# Nanobody variants against UPF0248 protein J4209_02435

The target is the archaeal UPF0248 protein J4209_02435.

Target sequence: MISIKDLLNKIKWDKKEDPSDYTIVYKDRVEGKYKEMAYNDIKKIEGTFMVLDRGGEEVNIPLHRVKQVRKNWLVIWNREKV

Starting nanobody, numbered sequentially: EVQLVESGGGLVQPGGSLRLSCAASGFTFSSYNMYWVRQAPGKGLEWVSEIQGGGGRTKYPDSVKGRFTISRDNAKNTLYLQMNSLRPEDTAVYYCAKLDFDEDGDYHQYRGQGTLVTVSS

Predicted complex (target, then binder):
């Protein structure tokens, strides 16, 4: 299975991909719940983090918290349950 | 408990319009992307539309793009599908849906009972 970092970079840079098709599911440390976000809400990927803009502030989410990536209705990447 | 209840289906002539509604409960509605999917007689499930939890991003397959509009009212926990220029091939049971992980970490598709749309002259 492709790594999450390689998948997110593929979505960004592969001309055959439309980033607006993609939803990312991650575990929110503060609430302890899964949250969904549009791929296009990612401001940048730095090292092992994705950087988001929330209310005018940058928020860094470790990529290891990403649980699932969907293309529209279809799950295309899924992290194994530990 | 997650509950999704579709309504608004019925019989309509080709070229007509219908507006479907989905009442949602048992989860934080605004936190989830919501979907419309449909199943025509004798066919598999077909994705029809998606809307982001905040309501900004919408997506459609080419088969309905320009004719169908998904929307949501997060204050009323309600999802909508406006269907215009209906065709006989749009005849199906329409379901609203959400995707999520349960408490055991298992992935689930949650759907309501569906609402029947029949497009016939």
């Amino acid at each position: 299975m492709i790594s999450i970092k390689d998948l997110l970079n593929k979505i960004k840079w592969d001309k055959k991909e439309d980033p607006s098709d993609y939803t990312i599911v991650y575990k929110d440390r503060v609430e302890g719940k899964y949250k969904e976000m549009a791929y296009n809400d990612i401001k940048k990927i730095e090292g092992t983090f994705m950087v988001l803009d929330r209310g005018g502030e940058e928020v860094n989410i470790p990529l290891h918290r990403v649980k699932q990536v969907r293309k529209n209705w279809l799950v295309i990447w899924n992290r194994e349950k530990v | 408990e997650v509950q999704l209840v579709e309504s608004g289906g019925g019989l309509v002539q080709p070229g007509g319009s219908l507006r479907l509604s989905c009442a949602a409960s048992g989860f934080t509605f605004s936190s989830y992307n919501m979907y419309w999917v449909r199943q025509a007689p004798g066919k598999g499930l077909e994705w029809v539309s998606e809307i982001q939890g905040g309501g900004g991003r919408t997506k459609y397959p080419d088969s309905v793009k320009g004719r169908f509009t998904i929307s949501r009212d997060n204050a009323k926990n309600t999802l909508y599908l406006q269907m215009n220029s209906l065709r006989p091939e749009d005849t199906a049971v329409y379901y609203c849906a959400k995707l999520d992980f349960d408490e055991d970490g298992d992935y689930h598709q949650y759907r309501g009972q569906g609402t029947l749309v029949t497009v016939s002259s």

All structures and effects on binding are computed, not measured.

## 1. F to Q at position 101

On this prediction, F to Q at position 101 would make binding much weaker. In the starting design, the first baseline, this CDR3 phenylalanine lies against target strand residues V25, Y34, K67 and Q68. The mutant has no reliable modelled pose, but a polar amide plausibly suits this patch poorly.

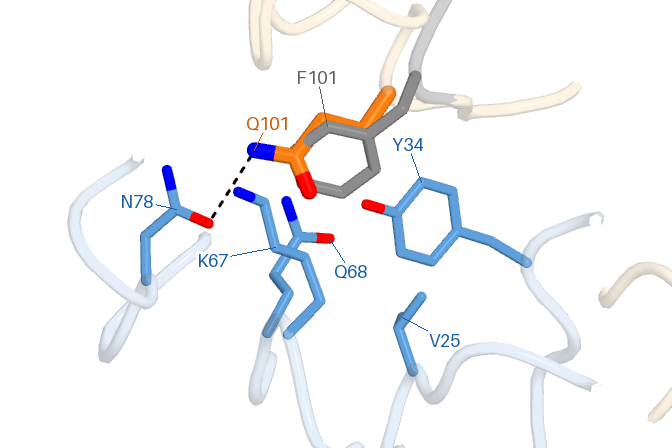
F to Q at position 101, with the old side chain gray, the new one orange, and target V25, Y34, K67 and Q68 blue. Throughout, dashed lines are the polar contacts of just the one model drawn; the text counts only contacts that most of the models share.

## 2. Y to D at position 35

Y to D at position 35 is expected to cause a large loss in affinity. The CDR1 tyrosine hydrogen-bonds to target R70 and rests against target W73. The mutant cannot be placed confidently; a short carboxylate probably cannot replace the ring's packing.

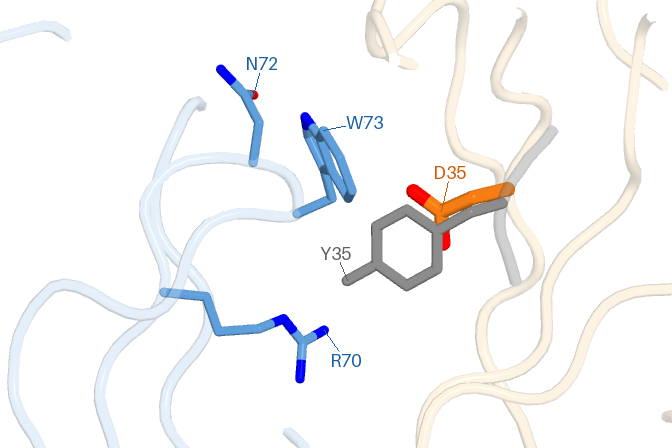
Y to D at position 35, with target R70, N72 and W73.

## 3. L to R at position 99

The predicted effect of L to R at position 99 is a large reduction in binding. This CDR3 leucine contacts target R70 and W73. The mutant's pose is uncertain, but arginine would bring extra length and a like charge near target R70.

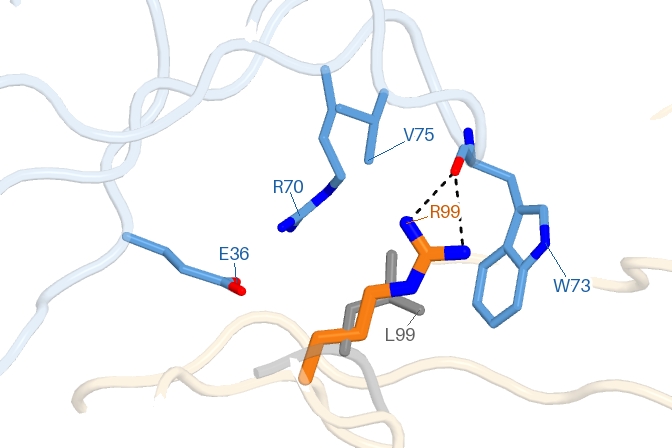
L to R at position 99, with target E36, R70, W73 and V75.

## 4. K to D at position 59

As modelled, K to D at position 59 would weaken binding. The CDR2 lysine forms salt bridges with target D18 and D21 and a hydrogen bond with target S20. No dependable pose emerges, though reversing the charge presumably turns attraction into repulsion.

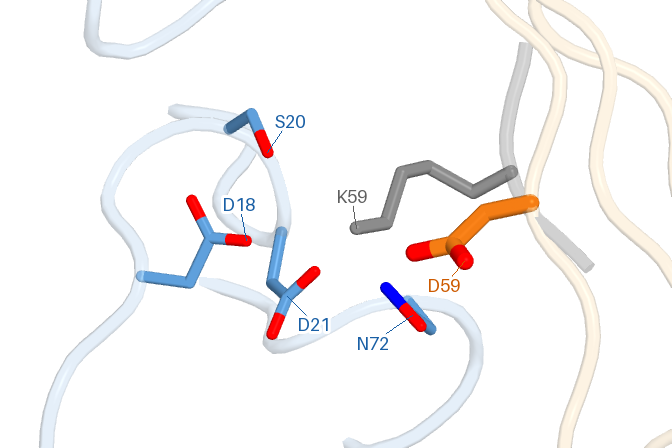
K to D at position 59, with target D18, S20 and D21.

## 5. D to G at position 106

For D to G at position 106, the prediction is a probable loss in affinity. This CDR3 aspartate only grazes target K81, and the mutant's placement is unresolved, so the contacts do not explain the result. Glycine may make the loop too flexible.

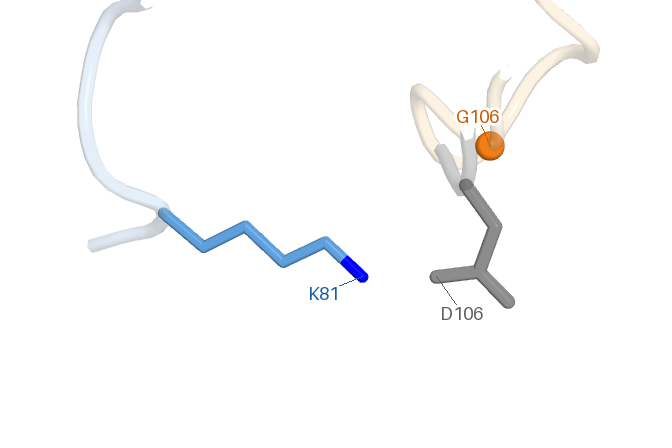
D to G at position 106, with target K81.

## 6. S to D at position 31

The computed effect of S to D at position 31 is an improvement in binding. The CDR1 serine has only marginal contact with target E36, whereas aspartate forms a salt bridge with target K33. That charge pairing probably supplies the gain, and the mutant becomes the baseline.

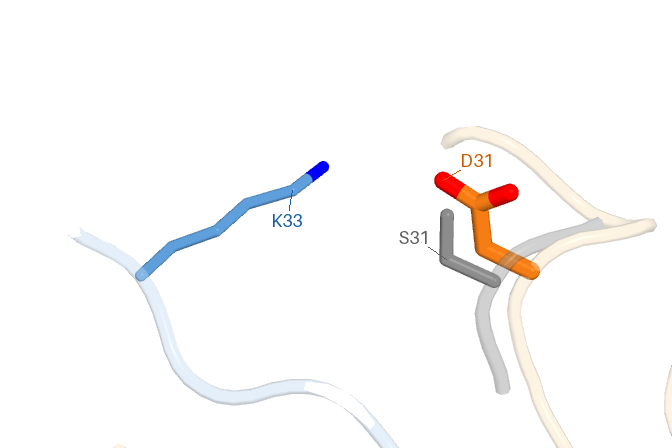
S to D at position 31, with target K33.

## 7. F to V at position 101

On this prediction, F to V at position 101 would make binding much stronger. Valine keeps the packing against target V25, Y34 and K67 but gives up Q68. Elsewhere, binder D31 loses its salt bridge to target K33, and binder Y35 its hydrogen bond to target R70.

These losses do not explain the gain; a compact nonpolar side chain may simply fit the patch better than a ring. The mutation joins D31 in the baseline.

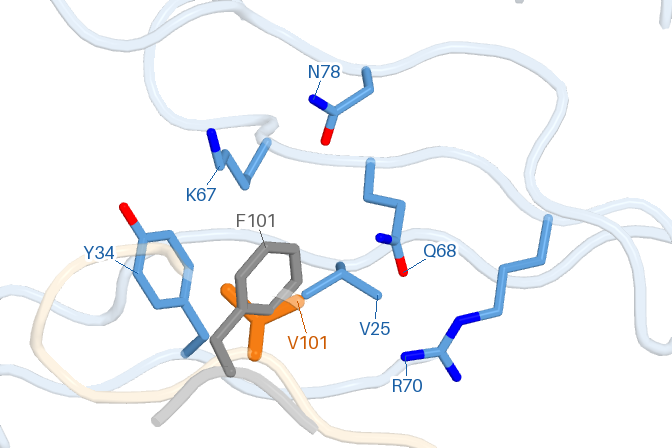
F to V at position 101, with target V25, Y34, K67 and Q68.

## 8. Y to T at position 35

Y to T at position 35 is expected to lower affinity sharply. The baseline tyrosine still lies against target W73, even without its hydrogen bond. The mutant yields no trustworthy pose, but threonine is probably too small to cover the indole ring.

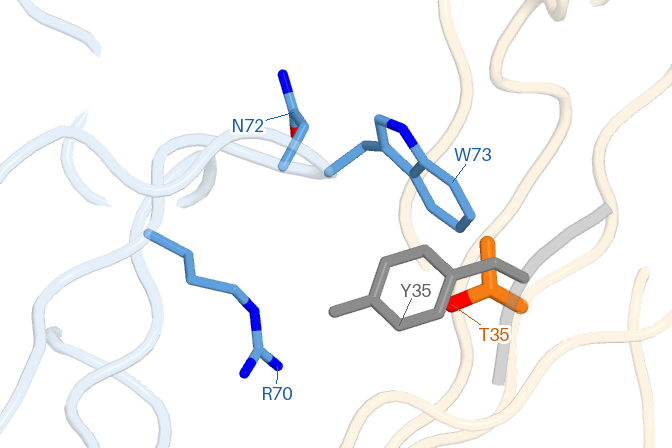
Y to T at position 35, with target R70, N72 and W73.

## 9. L to V at position 99

Against the baseline, the predicted effect of L to V at position 99 is a large reduction in binding. The shorter valine retains contact with target R70 but no longer reaches W73. Binder D31 and Y35 regain their bonds to target K33 and R70, and binder Y107 adds a hydrogen bond to the target W73 backbone, while binder R57 stops packing against target S20. Losing contact with the tryptophan appears to outweigh the polar gains.

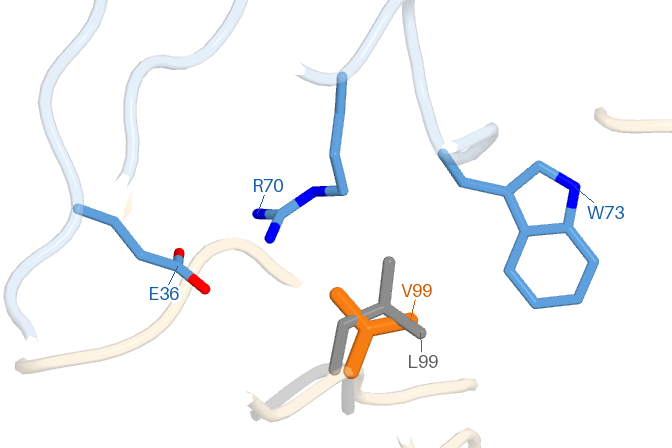
L to V at position 99, with target E36, R70 and W73.

## 10. E to L at position 50

As modelled, E to L at position 50 would strengthen binding. This CDR2 glutamate hydrogen-bonds to target T23 in the starting design, but in the baseline it only rests against target N72. Leucine keeps that contact, and binder R57 shifts its packing from target S20 to A38. A nonpolar side chain may avoid the cost of burying an unpaired charge. The baseline now carries D31, L50 and V101.

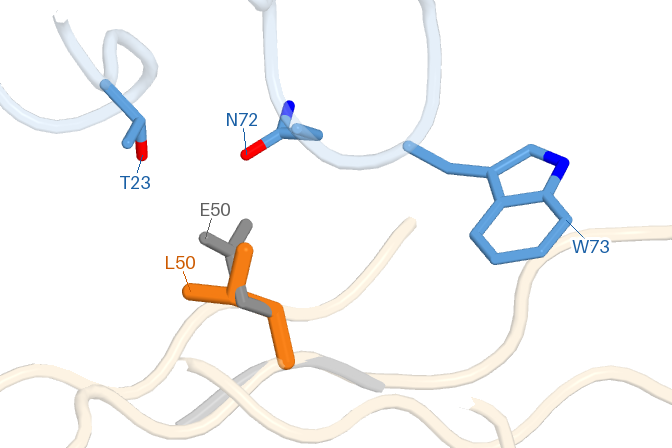
E to L at position 50, with target T23, N72 and W73.

## 11. Y to K at position 35

For Y to K at position 35, the prediction is a large loss in affinity. Tyrosine contacts target W73, whereas the lysine mutant cannot be positioned reliably. Acidic, small polar and basic replacements all fare badly, suggesting that the aromatic ring is what matters.

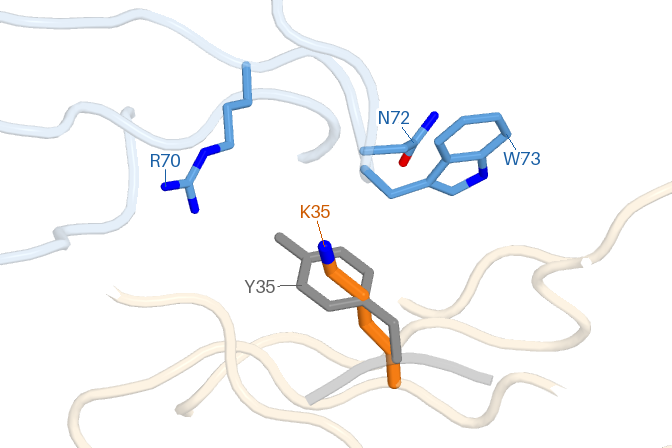
Y to K at position 35, with target R70, N72 and W73.

## 12. D to N at position 31

The computed effect of D to N at position 31 on binding is about neutral. The aspartate's salt bridge to target K33, present again in this baseline, gives way to a glancing contact with target E36. The bridge therefore seems dispensable here, and charge alone may not explain the earlier gain over serine. The baseline keeps D31.

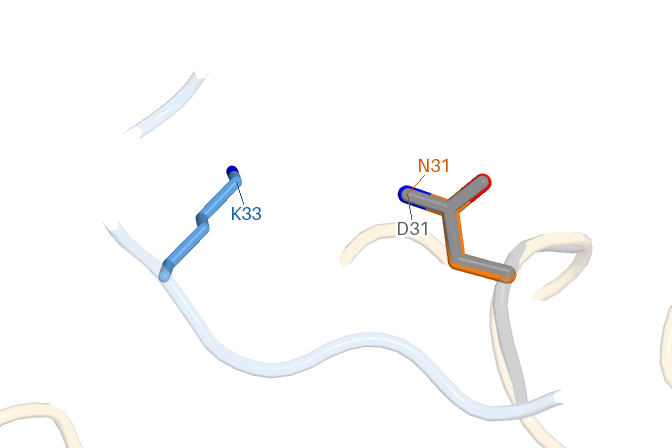
D to N at position 31, with target K33.

## 13. L to N at position 99

On this prediction, L to N at position 99 would make binding weaker. Both residues contact target R70 and W73, so no lost partner accounts for the decline. Asparagine branches at the same point as leucine, which may explain why it costs less than valine or arginine, but its polar amide probably suits the tryptophan less well than leucine's hydrocarbon.

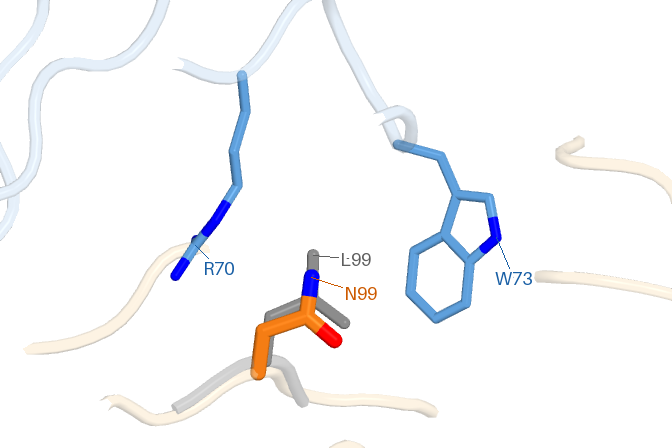
L to N at position 99, with target R70 and W73.

## 14. R to Y at position 57

R to Y at position 57 is expected to lower affinity. The CDR2 arginine hydrogen-bonds to target T23 and the S20 backbone and lies against target A38. Tyrosine keeps the backbone bond and packs against target S20, but loses the other partners. Either those losses or a poor fit of the rigid ring could be responsible.

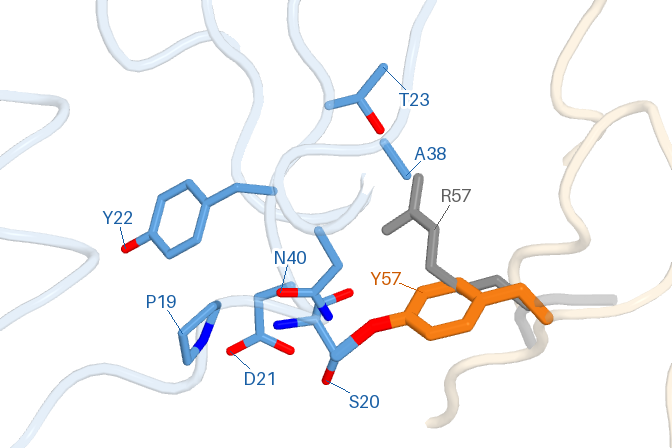
R to Y at position 57, with target S20, T23 and A38.

## 15. R to V at position 57

The predicted effect of R to V at position 57 on binding is roughly neutral. Valine gives up arginine's contacts and scarcely reaches target S20, while binder Y32 and K59 gain packing against target E36 and N72, respectively. Arginine's bonds thus appear replaceable, and tyrosine's penalty may owe more to its shape. The baseline retains R57.

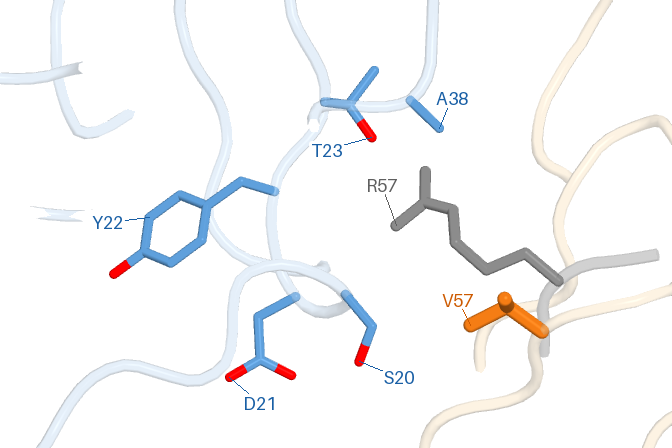
R to V at position 57, with target S20, T23 and A38.

## 16. K to Y at position 59

For K to Y at position 59, the prediction is a steep loss in affinity. Tyrosine trades the bonds to target D18, S20 and D21 for packing against target N72 and W73, and the nanobody shifts. Its framework residues V37 and W47 lose contact with target W73 and N72, respectively, and its R57 loses the hydrogen bond to target T23. Binder D31 now pairs with target K35 but approaches the like-charged target E31. The binder's lysine probably helps hold the original orientation.

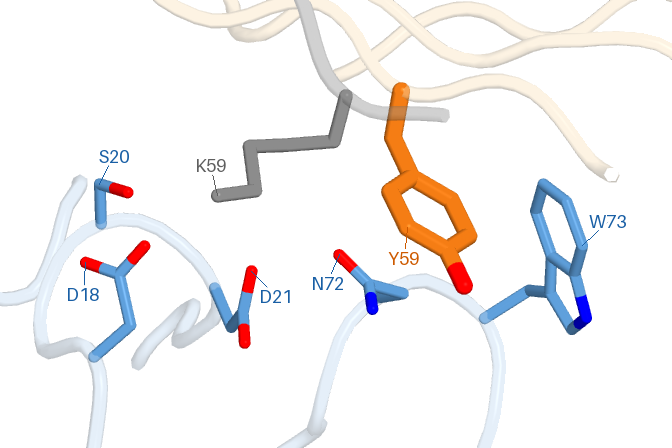
K to Y at position 59, with target D18, S20, D21, N72 and W73.

## 17. K to H at position 59

The computed effect of K to H at position 59 is a large reduction in binding. Histidine touches target S20 and hydrogen-bonds to its backbone, but the salt bridges to target D18 and D21 disappear. Shorter and mostly uncharged, it apparently cannot stand in for lysine at this acidic patch.

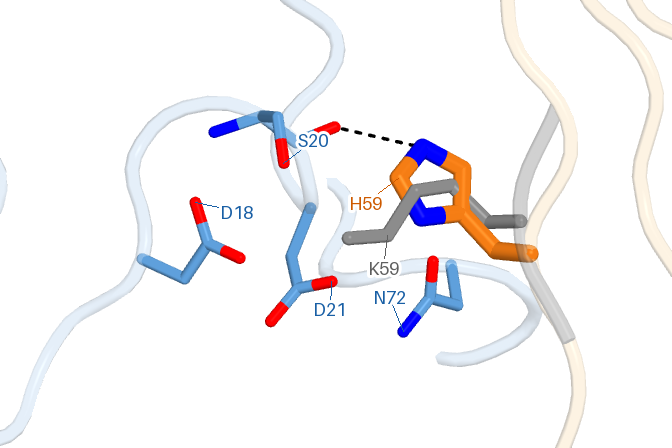
K to H at position 59, with target D18, S20 and D21.

## Final design and target preferences

The best design combines S to D at position 31, E to L at position 50 and F to V at position 101. It has a confidently modelled interface and is predicted to bind far better than the start.

Final sequence: EVQLVESGGGLVQPGGSLRLSCAASGFTFSDYNMYWVRQAPGKGLEWVSLIQGGGGRTKYPDSVKGRFTISRDNAKNTLYLQMNSLRPEDTAVYYCAKLDVDEDGDYHQYRGQGTLVTVSS

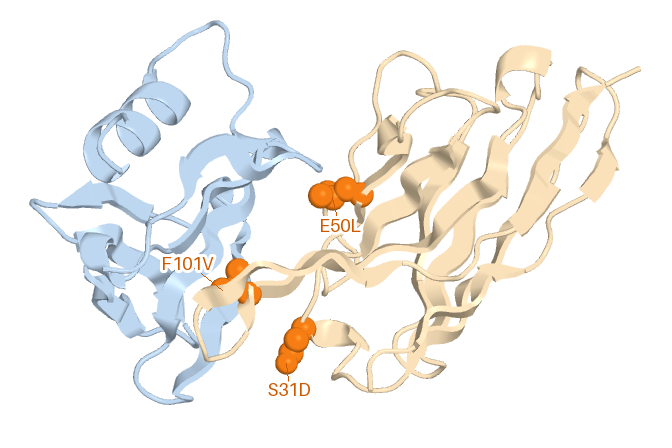
The final complex, with the target pale blue, the binder pale orange and the side chains that differ from the start as orange spheres.

The predictions favor surrounding target W73 with aromatic and nonpolar binder side chains, especially tyrosine at 35 and leucine at 99. Binder V37, W47, A97 and Q109 also line this site but are untested. Lysine is favored at 59, facing target D18 and D21, as are a compact hydrophobic residue at 101 and leucine over glutamate at 50. Aspartate, which forms a salt bridge with target K81 in the final model, is preferred to glycine at 106.

Binder positions 31 and 57 are more tolerant, accepting aspartate or asparagine and arginine or valine, respectively. The predictions argue against removing the ring at 35 or the positive charge at 59, and against shorter, polar or charged residues at 99, glutamine at 101 and tyrosine at 57.